Editing an antibody Fv against ribonuclease VapC

The target is ribonuclease VapC from an unclassified Microbacterium.

Target sequence: MILVDSSMWIDYFRAAPSPRRSRMEALIIGGGEVVLTEPVVMELLSGVRGSKELALVESVAERVPVVAIDPSQDFRAAAELARASRSNGHPIRSMVDCLIAAVAIRNGIPLLHDDRDYGYLAEVSPLRFA

Starting Fv, with VH and VL each numbered sequentially: VH: EVQLQQSGPELVKPGASVKMSCKASGYTDTLGWIHWVKQKPGQGLEWIGYIDSDNGDTKYNEKFKGKATLTSDKSSSTAYMELSSLTSEDSAVYYCARGVVPGYWGQGTLVTVSA VL: DIVMTQSPATLSVTPGDRVSLSCRASQSVTNYLHWYRQKSHESPRLLIKYASVLLSGIPSRFSGSGSGSDFTLSINSVEPEDVGVYYCQNNLNDIYTFGSGTKLEIK

Backbone model:
């Protein structure tokens, strides 16, 4: 299983045909390999441009499995990641990134991303990448 | 990539003090935590403490409280360790290392305490 | 203080052997356990973080396992370049403690 962050989804929805887009299509068509989590769904829905893109995002959210937030663990874990990264010299600007990372770590799922902040979070955690 | 350059070897007399440096380069954010680690010849690694180079906060191994003093200069990206009341037991290589899980290490500073 | 006990103290092997190095903590450190290798006259090098996560550039023959108080570093097929002293290190509660080390050498 692979948790795909918002930036990779947005690139998929908006990119012209490319090897990167084809890779995403192959992962999605393969089924069961790609998952979402509620923070990713929130970011995707908040960032849509018009009704056509909203329909695409809603379709993906309905068809792709969602690995649920655990409210008893994930918010505290996200806060700890943010503090550790700051102590490591790399303050993280988005707490949502920390939350997505916390879900990935708790489930032992590699993250597919295009944001250097996840690299910093991996320096202070067992976070792995696809 | 982060690089840590330590000051050169020191030959000192018992009872004296020595201050060594660890200069960081090749980073884009803040420096973060700098650790100091002792290694006597042919022996293992012993953690001395760390300094948060951003705000000056320190944490020490109890064994080294009173022996080691950690400071930093944020403007020059340099961390310092001073060892006081030197004895032959302080003869060792001293490393600095960066990170919450230390992954970038300096080359070490050899301290030799000799009468 | 958490005491980190490593065994064996020295391990002499033939190239191609599968080896396991043990690290035991006096109390649970959860997965706050990391592995370093120090070659002769060099600084320590971080190999594995959080018990099982290999650092970039570390060969896949290295692996780590365990949690709580018992941890293992394994080398699937030892190569001559793997000689050195291996240290485990915990950082639970921002207190840093190294194990005594295991010296890996070629027969």
């Amino acid at each position: 299983m692979i948790l795909v962050d918002s930036s990779m989804w947005i690139d998929y929805f908006r990119a012209a045909p490319s090897p990167r887009r084809s890779r995403m299509e192959a992962l999605i068509i393969g089924g069961g390999e790609v998952v979402l989590t509620e923070p990713v769904v929130m970011e995707l829905l908040s960032g849509v441009r018009g009704s056509k893109e909203l329909a695409l995002v809603e379709s993906v959210a309905e068809r792709v499995p969602v690995v649920a937030i655990d409210p008893s663990q994930d918010f505290r874990a996200a806060a700890e990641l943010a503090r550790a990264s700051r102590s490591n010299g790399h303050p993280i600007r988005s707490m949502v990134d920390c939350l997505i990372a916390a879900v990935a770590i708790r489930n032992g799922i590699p993250l597919l991303h295009d944001d250097r902040d996840y690299g910093y979070l991996a320096e202070v955690s067992p976070l792995r990448f696809a | 990539e982060v690089q840590l350059q330590q000051s050169g070897p020191e030959l000192v007399k018992p009872g004296a003090s020595v201050k060594m440096s660890c200069k960081a380069s090749g980073y884009t954010d803040t420096l973060g935590w700098i650790h100091w680690v002792k290694q006597k010849p042919g022996q293992g690694l012993e953690w001395i403490g760390y300094i948060d180079s951003d705000n000056g906060d320190t944490k020490y191994n109890e064994k080294f409280k009173g022996k080691a003093t950690l400071t930093s200069d944020k403007s020059s990206s340099t961390a310092y360790m001073e060892l006081s009341s030197l004895t032959s037991e302080d003869s060792a290589v001293y490393y600095c290392a960066r990170g919450v899980v230390p992954g970038y290490w300096g080359q070490g500073t050899l301290v030799t305490v000799s009468a | 203080d958490i005491v980190m006990t490593q065994s064996p103290a020295t391990l002499s092997v033939t190239p191609g052997d599968r080896v396991s190095l043990s690290c035991r903590a006096s109390q649970s450190v959860t997965n706050y356990l990391h592995w370093y290798r120090q070659k002769s006259h060099e600084s320590p090098r971080l190999l594995i973080k959080y018990a099982s996560v290999l650092l970039s550039g570390i060969p896949s023959r290295f692996s780590g396992s365990g949690s709580g108080s018992d941890f293992t570093l394994s080398i699937n097929s030892v190569e001559p370049e793997d000689v050195g002293v291996y240290y485990c290190q915990n950082n639970l509660n921002d207190i840093y403690t190294f194990g005594s080390g295991t010296k890996l050498e070629i027969k």

All structures and binding outcomes here are computed predictions, not measurements.

Problem: Trial 1 makes VH Arg98Tyr + VL Leu54Pro. Arg98, in CDR-H3, hydrogen-bonds to the backbone of target Asn88, while Leu54, in CDR-L2, has no steady contact. Is the variant predicted to bind more strongly or more weakly than the starting design?

Solution: More strongly, and it becomes the running best. Tyr98 keeps the hydrogen bond, so that contact apparently needs no positive charge. Pro54 stays off the target, and the contacts do not explain the gain.

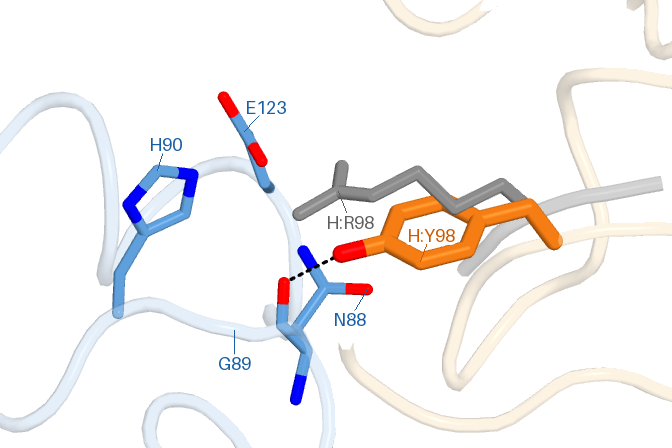
VH Arg98Tyr near target Asn88, Gly89 and His90, with the old side chain gray, the new one orange and target residues blue. These views use one predicted model apiece and draw its polar contacts as dashes; only those that persist from model to model count as bonds in the text.

Problem: Trial 2 makes VL Val53Gln + Pro54Asp in CDR-L2. Val53 packs against target Pro126, and Pro54 has no lasting contact. Would this disrupt predicted binding?

Solution: Yes, severely, and the running best stands. The Fv cannot be placed with confidence. Polar glutamine may suit the proline ring less well than valine does, or aspartate may unsettle the loop.

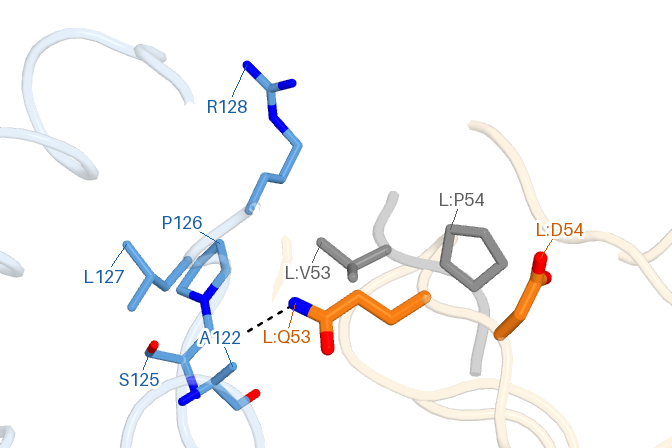
VL Val53Gln + Pro54Asp near target Ser125, Pro126 and Arg128.

Problem: Trial 3 makes VH Thr30Arg + Val100His. Thr30, in CDR-H1, hydrogen-bonds to the backbone of target Gly89. Val100, in CDR-H3, packs on target Ser87, Asn88 and Val124, and its backbone bonds to Asn88. How would you describe the impact on predicted binding?

Solution: Positive, most likely, and both edits are kept. Arg30 retains the backbone-to-backbone bond and packs on target Gly89 and Pro91, despite the like charge of target Arg86 nearby. His100 keeps its backbone bond, packs on target Ala84, Asn88 and Val124, and hydrogen-bonds to Ser87. Elsewhere, VL Lys49 gains a bond to the backbone of target Glu123, and VH Tyr98 loses its bond. A ring that both packs and hydrogen-bonds plausibly suits this partly polar helical surface, though either edit could be responsible.

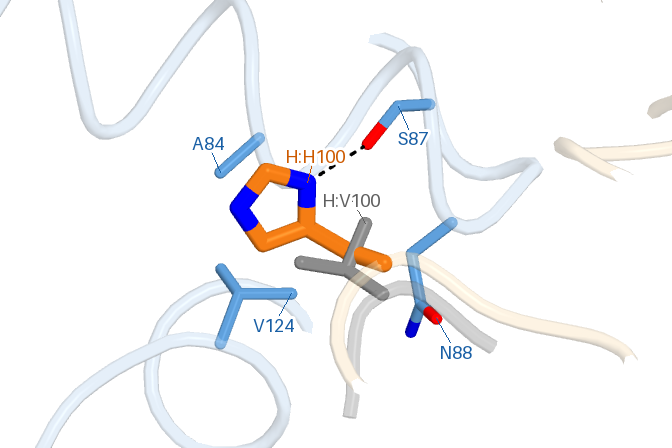
VH Val100His with target Ala84, Ser87, Asn88 and Val124.

Problem: Trial 4 makes VH Gly99Gln + VL Tyr32Asn. Gly99, in CDR-H3, grazes target Ser87 and Asn88. Tyr32, in CDR-L1, packs on and hydrogen-bonds to target Glu80. Predict the consequence for target engagement.

Solution: Probably much weaker engagement, so neither edit is kept. No reliable pose emerges. Asparagine may be too short to replace tyrosine against the glutamate, and glutamine may crowd a spot where glycine fits.

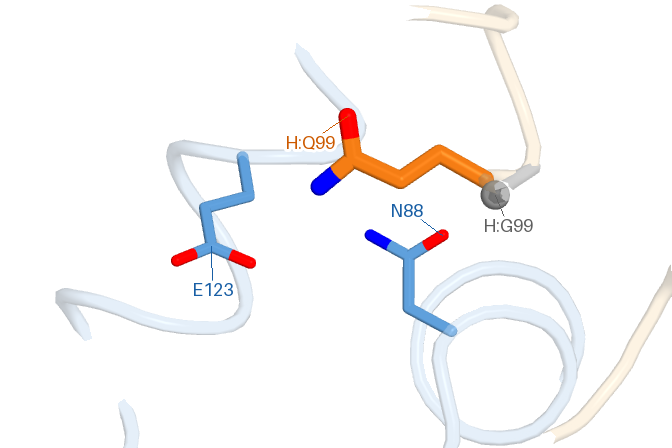
VH Gly99Gln near target Asn88 and Glu123.

Problem: Trial 5 makes VH His100Ile + Val101Asn. His100 packs on target Ala84, Asn88 and Val124 and bonds to Ser87, while Val101 makes no steady contact. Is this a predicted gain of affinity?

Solution: No, predicted affinity falls sharply, and the pair is dropped. Ile100 preserves the packing and the backbone bond to target Asn88, but its side chain cannot bond to Ser87. Asn101 stays clear of the target, and VH Arg30 now packs on target Arg86. The missing bond may matter, although the earlier valine also lacked it, so Asn101 could share the blame.

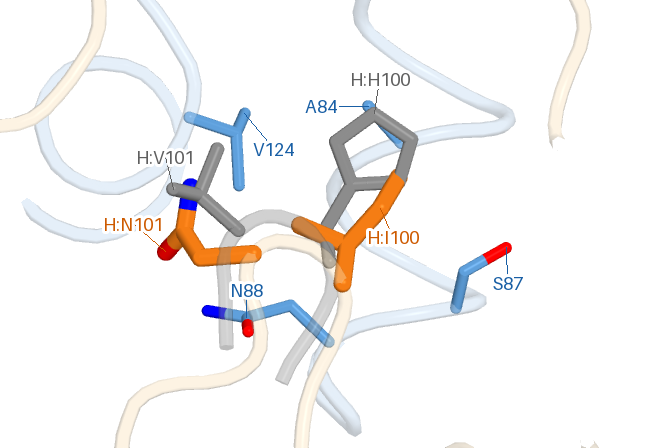
VH His100Ile + Val101Asn with target Ala84, Ser87, Asn88 and Val124.

Problem: Trial 6 makes VH Trp33Gln + His100Ser. Trp33, in CDR-H1, packs on target Ser87 and shares a backbone-to-backbone bond with it. His100 bonds to the same serine. Is the variant a stronger or weaker predicted binder than the running best?

Solution: Far weaker, and it is set aside. Its position on the target is uncertain. Both replacements can hydrogen-bond, but losing the rings probably removes much of the packing around this helix.

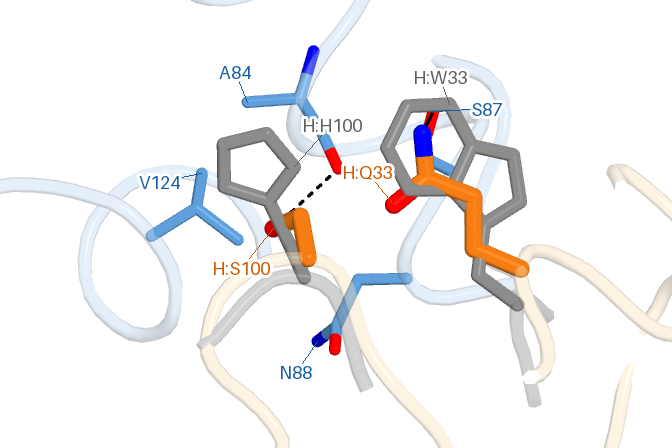
VH Trp33Gln + His100Ser near target Ala84, Ser87, Asn88 and Val124.

Problem: Trial 7 makes VH Thr28Ser + Arg30Tyr in CDR-H1. Thr28 brushes target Gly89 and His90. Arg30 bonds backbone to backbone with Gly89, packs on it and Pro91, and lies near target Arg86. Would this disrupt modelled binding?

Solution: Yes, badly, so the running best is unchanged. Ser28 brushes only His90. Tyr30 packs on Arg86, Gly89 and Pro91 and hydrogen-bonds to Arg86, while VH Tyr98 regains its bond to target Asn88. However, the backbone bond to Gly89 is gone, which suggests that it matters more than relieving the charge repulsion.

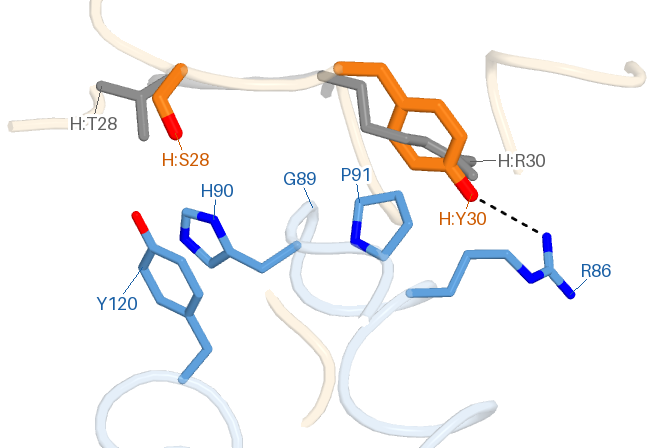
VH Thr28Ser + Arg30Tyr with target Arg86, Gly89, His90 and Pro91.

Problem: Trial 8 makes VH His100Glu + VL Tyr50Met. His100 sits against target Ala84, Ser87, Asn88 and Val124. Tyr50, in CDR-L2, bonds to the backbone of target Val124 and packs along Val124, Ser125 and Pro126. What is the expected impact on binding?

Solution: Strongly negative, most likely, and the edits are discarded. The model finds no convincing pose. Glutamate would bring a charge against nonpolar side chains, and methionine lacks tyrosine's ring and hydroxyl, so either could be costly.

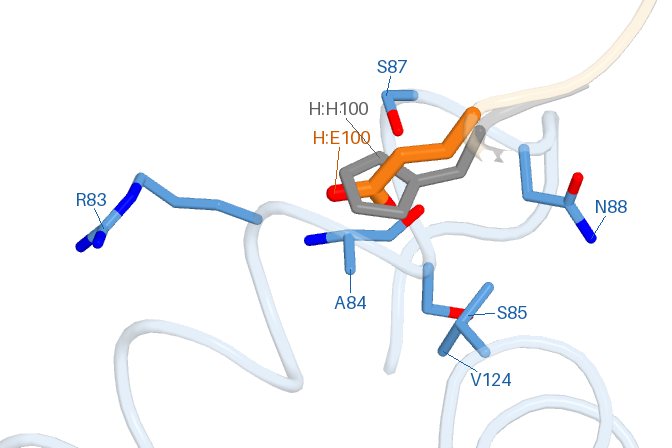
VH His100Glu laid onto the earlier design's pose, near target Ala84, Ser87, Asn88 and Val124.

Problem: Trial 9 makes VH Asp29Trp + Leu31Trp in CDR-H1. Asp29 hydrogen-bonds to target His90, and Leu31 just reaches target Gly89. Predict the consequence for target engagement.

Solution: Probably far weaker engagement, and neither edit stays. The docking is unresolved. Tryptophan cannot accept a hydrogen bond as aspartate does, and the added bulk may keep the two loops from meeting closely.

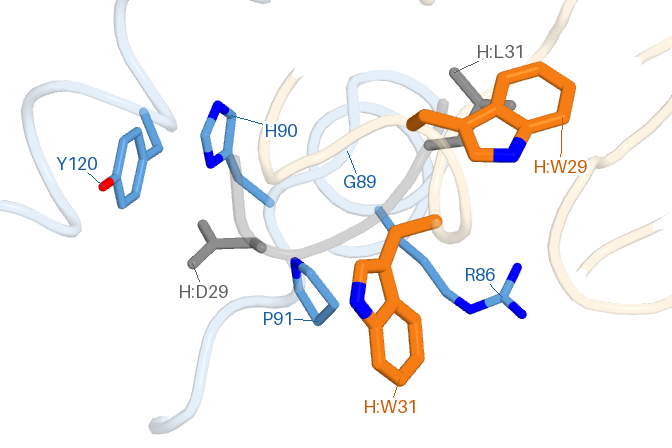
VH Asp29Trp + Leu31Trp near target Gly89, His90 and Pro91.

Problem: Trial 10 makes VH Thr28Val + Arg30Ser. Thr28 lightly touches target Gly89 and His90, while Arg30 bonds to Gly89 and packs on it and Pro91. Is affinity predicted to improve?

Solution: No, it is predicted to drop steeply, and the running best holds. No trustworthy pose is found. Serine is probably too short to cover Pro91, though the similarly small threonine was tolerated here at the start, so the loss of Thr28's hydroxyl may also count.

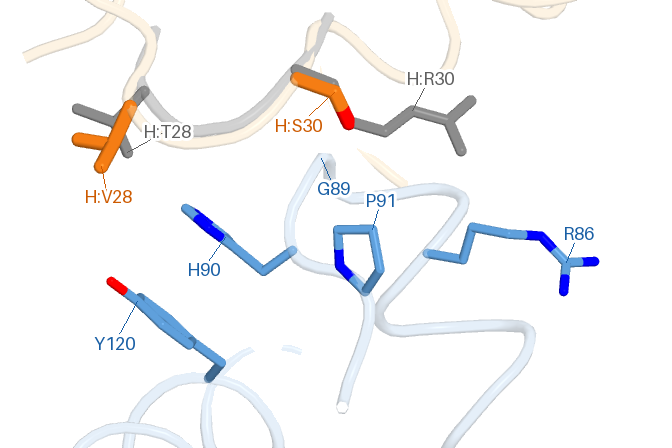
VH Thr28Val + Arg30Ser near target Gly89, His90 and Pro91.

Problem: Trial 11 makes VH Leu31Ile + Tyr98Phe. Leu31 skims target Gly89, and Tyr98 now only skims target Asn88 and Gly89. Is the variant a stronger or weaker predicted binder than the running best?

Solution: Much weaker, and it is not carried forward. Ile31 still skims Gly89 and Phe98 packs on Asn88, but VH His100 loses its packing on target Val124. These conservative edits may shift CDR-H3, though such small contact changes hardly explain so large a fall.

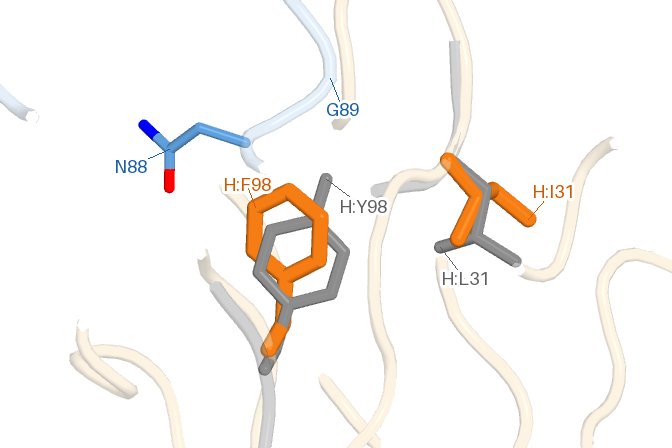
VH Leu31Ile + Tyr98Phe with target Asn88 and Gly89.

Problem: Trial 12 makes VH Asp29Ile + VL Asn31Lys. Asp29 bonds to target His90, and Asn31, in CDR-L1, grazes target Pro126. Would this disrupt predicted binding?

Solution: Yes, heavily, so both edits are dropped. Neither new residue holds a contact, and VH Arg30 loses its backbone bond to target Gly89 and its packing on Pro91. Asp29 may therefore help seat its whole loop, although the VL edit could contribute.

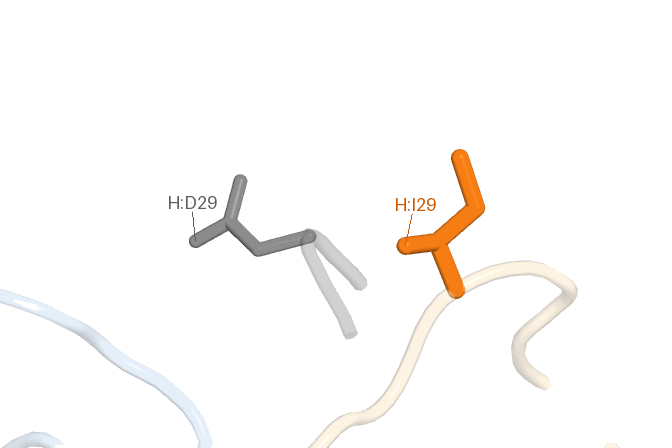
VH Asp29Ile, with the old binder laid onto the new pose and no target residue close enough to draw.

Problem: Trial 13 makes VH Leu31Ile + VL Tyr50Arg. Leu31 is in marginal contact with target Gly89. Tyr50 lies along target Val124, Ser125 and Pro126, bonding to the Val124 backbone. How would you describe the impact on predicted binding?

Solution: Very negative, most likely, and the running best remains. The Fv has no dependable placement. Flexible, charged arginine may be a poor substitute for a ring on this uncharged stretch, but Leu31Ile also featured in trial 11 and cannot be cleared.

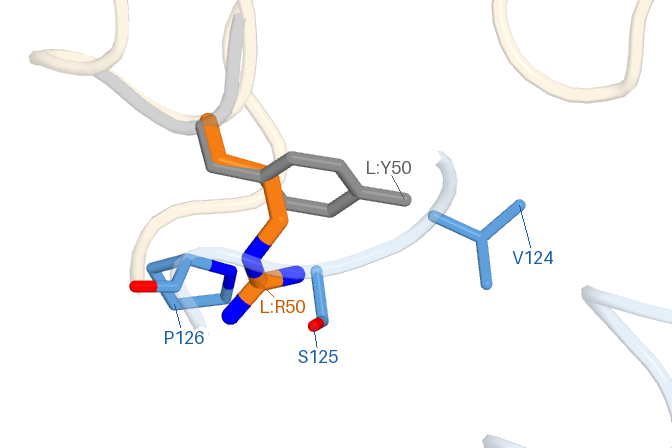
VL Tyr50Arg laid onto the earlier design's pose, beside target Val124, Ser125 and Pro126.

Problem: Trial 14 makes VH Thr28Asn + VL Tyr50Arg. Thr28 brushes target Gly89 and His90, and Tyr50 covers target Val124 through Pro126. Predict the consequence for target engagement.

Solution: Probably much weaker engagement, and the pair is rejected. Again the pose is uncertain. Every variant replacing Tyr50 has fared this way, which points to the tyrosine without isolating it.

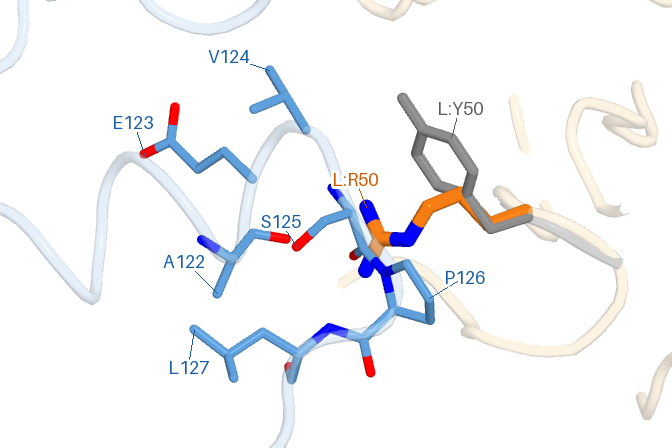
VL Tyr50Arg laid onto the earlier design's pose, near target Ala122 through Leu127.

Problem: Trial 15 makes VH Gly103Arg + VL Val29Ile, in CDR-H3 and CDR-L1 respectively. Neither original residue has a steady target contact. Is this a predicted gain of affinity?

Solution: Yes, predicted affinity improves, and both edits join the running best. Neither new residue settles against the target, and VL Lys49 loses its bond to target Glu123. The contacts do not account for the gain, though an indirect effect on loop shape is possible.

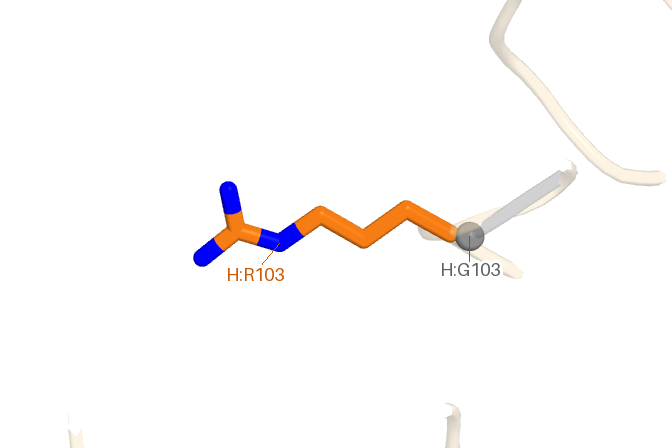
VH Gly103Arg, with no target residue close enough to draw.

The best design overall comes from trial 15 and carries VH Thr30Arg + Arg98Tyr + Val100His + Gly103Arg and VL Val29Ile + Leu54Pro. It is predicted to bind far better than the starting design, with moderate confidence in the interface.

Final sequence: VH: EVQLQQSGPELVKPGASVKMSCKASGYTDRLGWIHWVKQKPGQGLEWIGYIDSDNGDTKYNEKFKGKATLTSDKSSSTAYMELSSLTSEDSAVYYCAYGHVPRYWGQGTLVTVSA VL: DIVMTQSPATLSVTPGDRVSLSCRASQSITNYLHWYRQKSHESPRLLIKYASVPLSGIPSRFSGSGSGSDFTLSINSVEPEDVGVYYCQNNLNDIYTFGSGTKLEIK

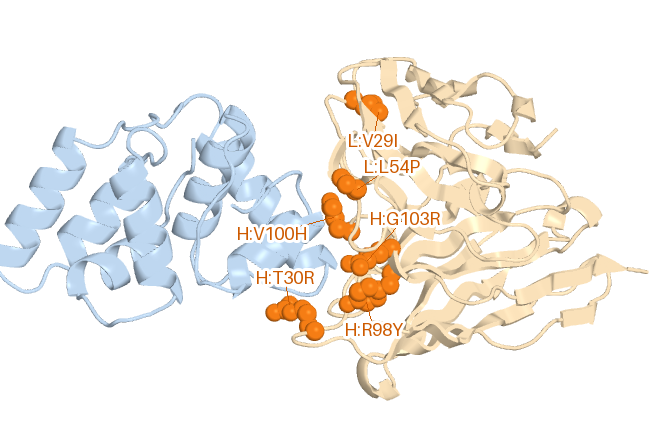
The final complex, with the target pale blue, the binder pale orange and side chains that differ from the start as orange spheres.

The predictions favor a binder that grips the target's Gly89 to Pro91 loop, using a hydrogen-bond acceptor at VH Asp29 for His90 and a long side chain at VH Arg30 that covers Pro91 while its backbone pairs with Gly89. Around target Ser87, Asn88 and Val124, they favor rings: VH Trp33 for packing, and VH His100 for both packing and hydrogen bonding. They also favor tyrosines at VL 32, against target Glu80, and VL 50, along target Val124 to Pro126, with nonpolar VL Val53 on Pro126 and framework VL Lys49 bonding to the backbone of target Ala122.

They disfavor replacing these rings with smaller or charged side chains, putting hydrophobic bulk at VH 29, and losing the backbone pairing with target Gly89. Because every trial pairs its edits, these preferences for individual positions remain inferences.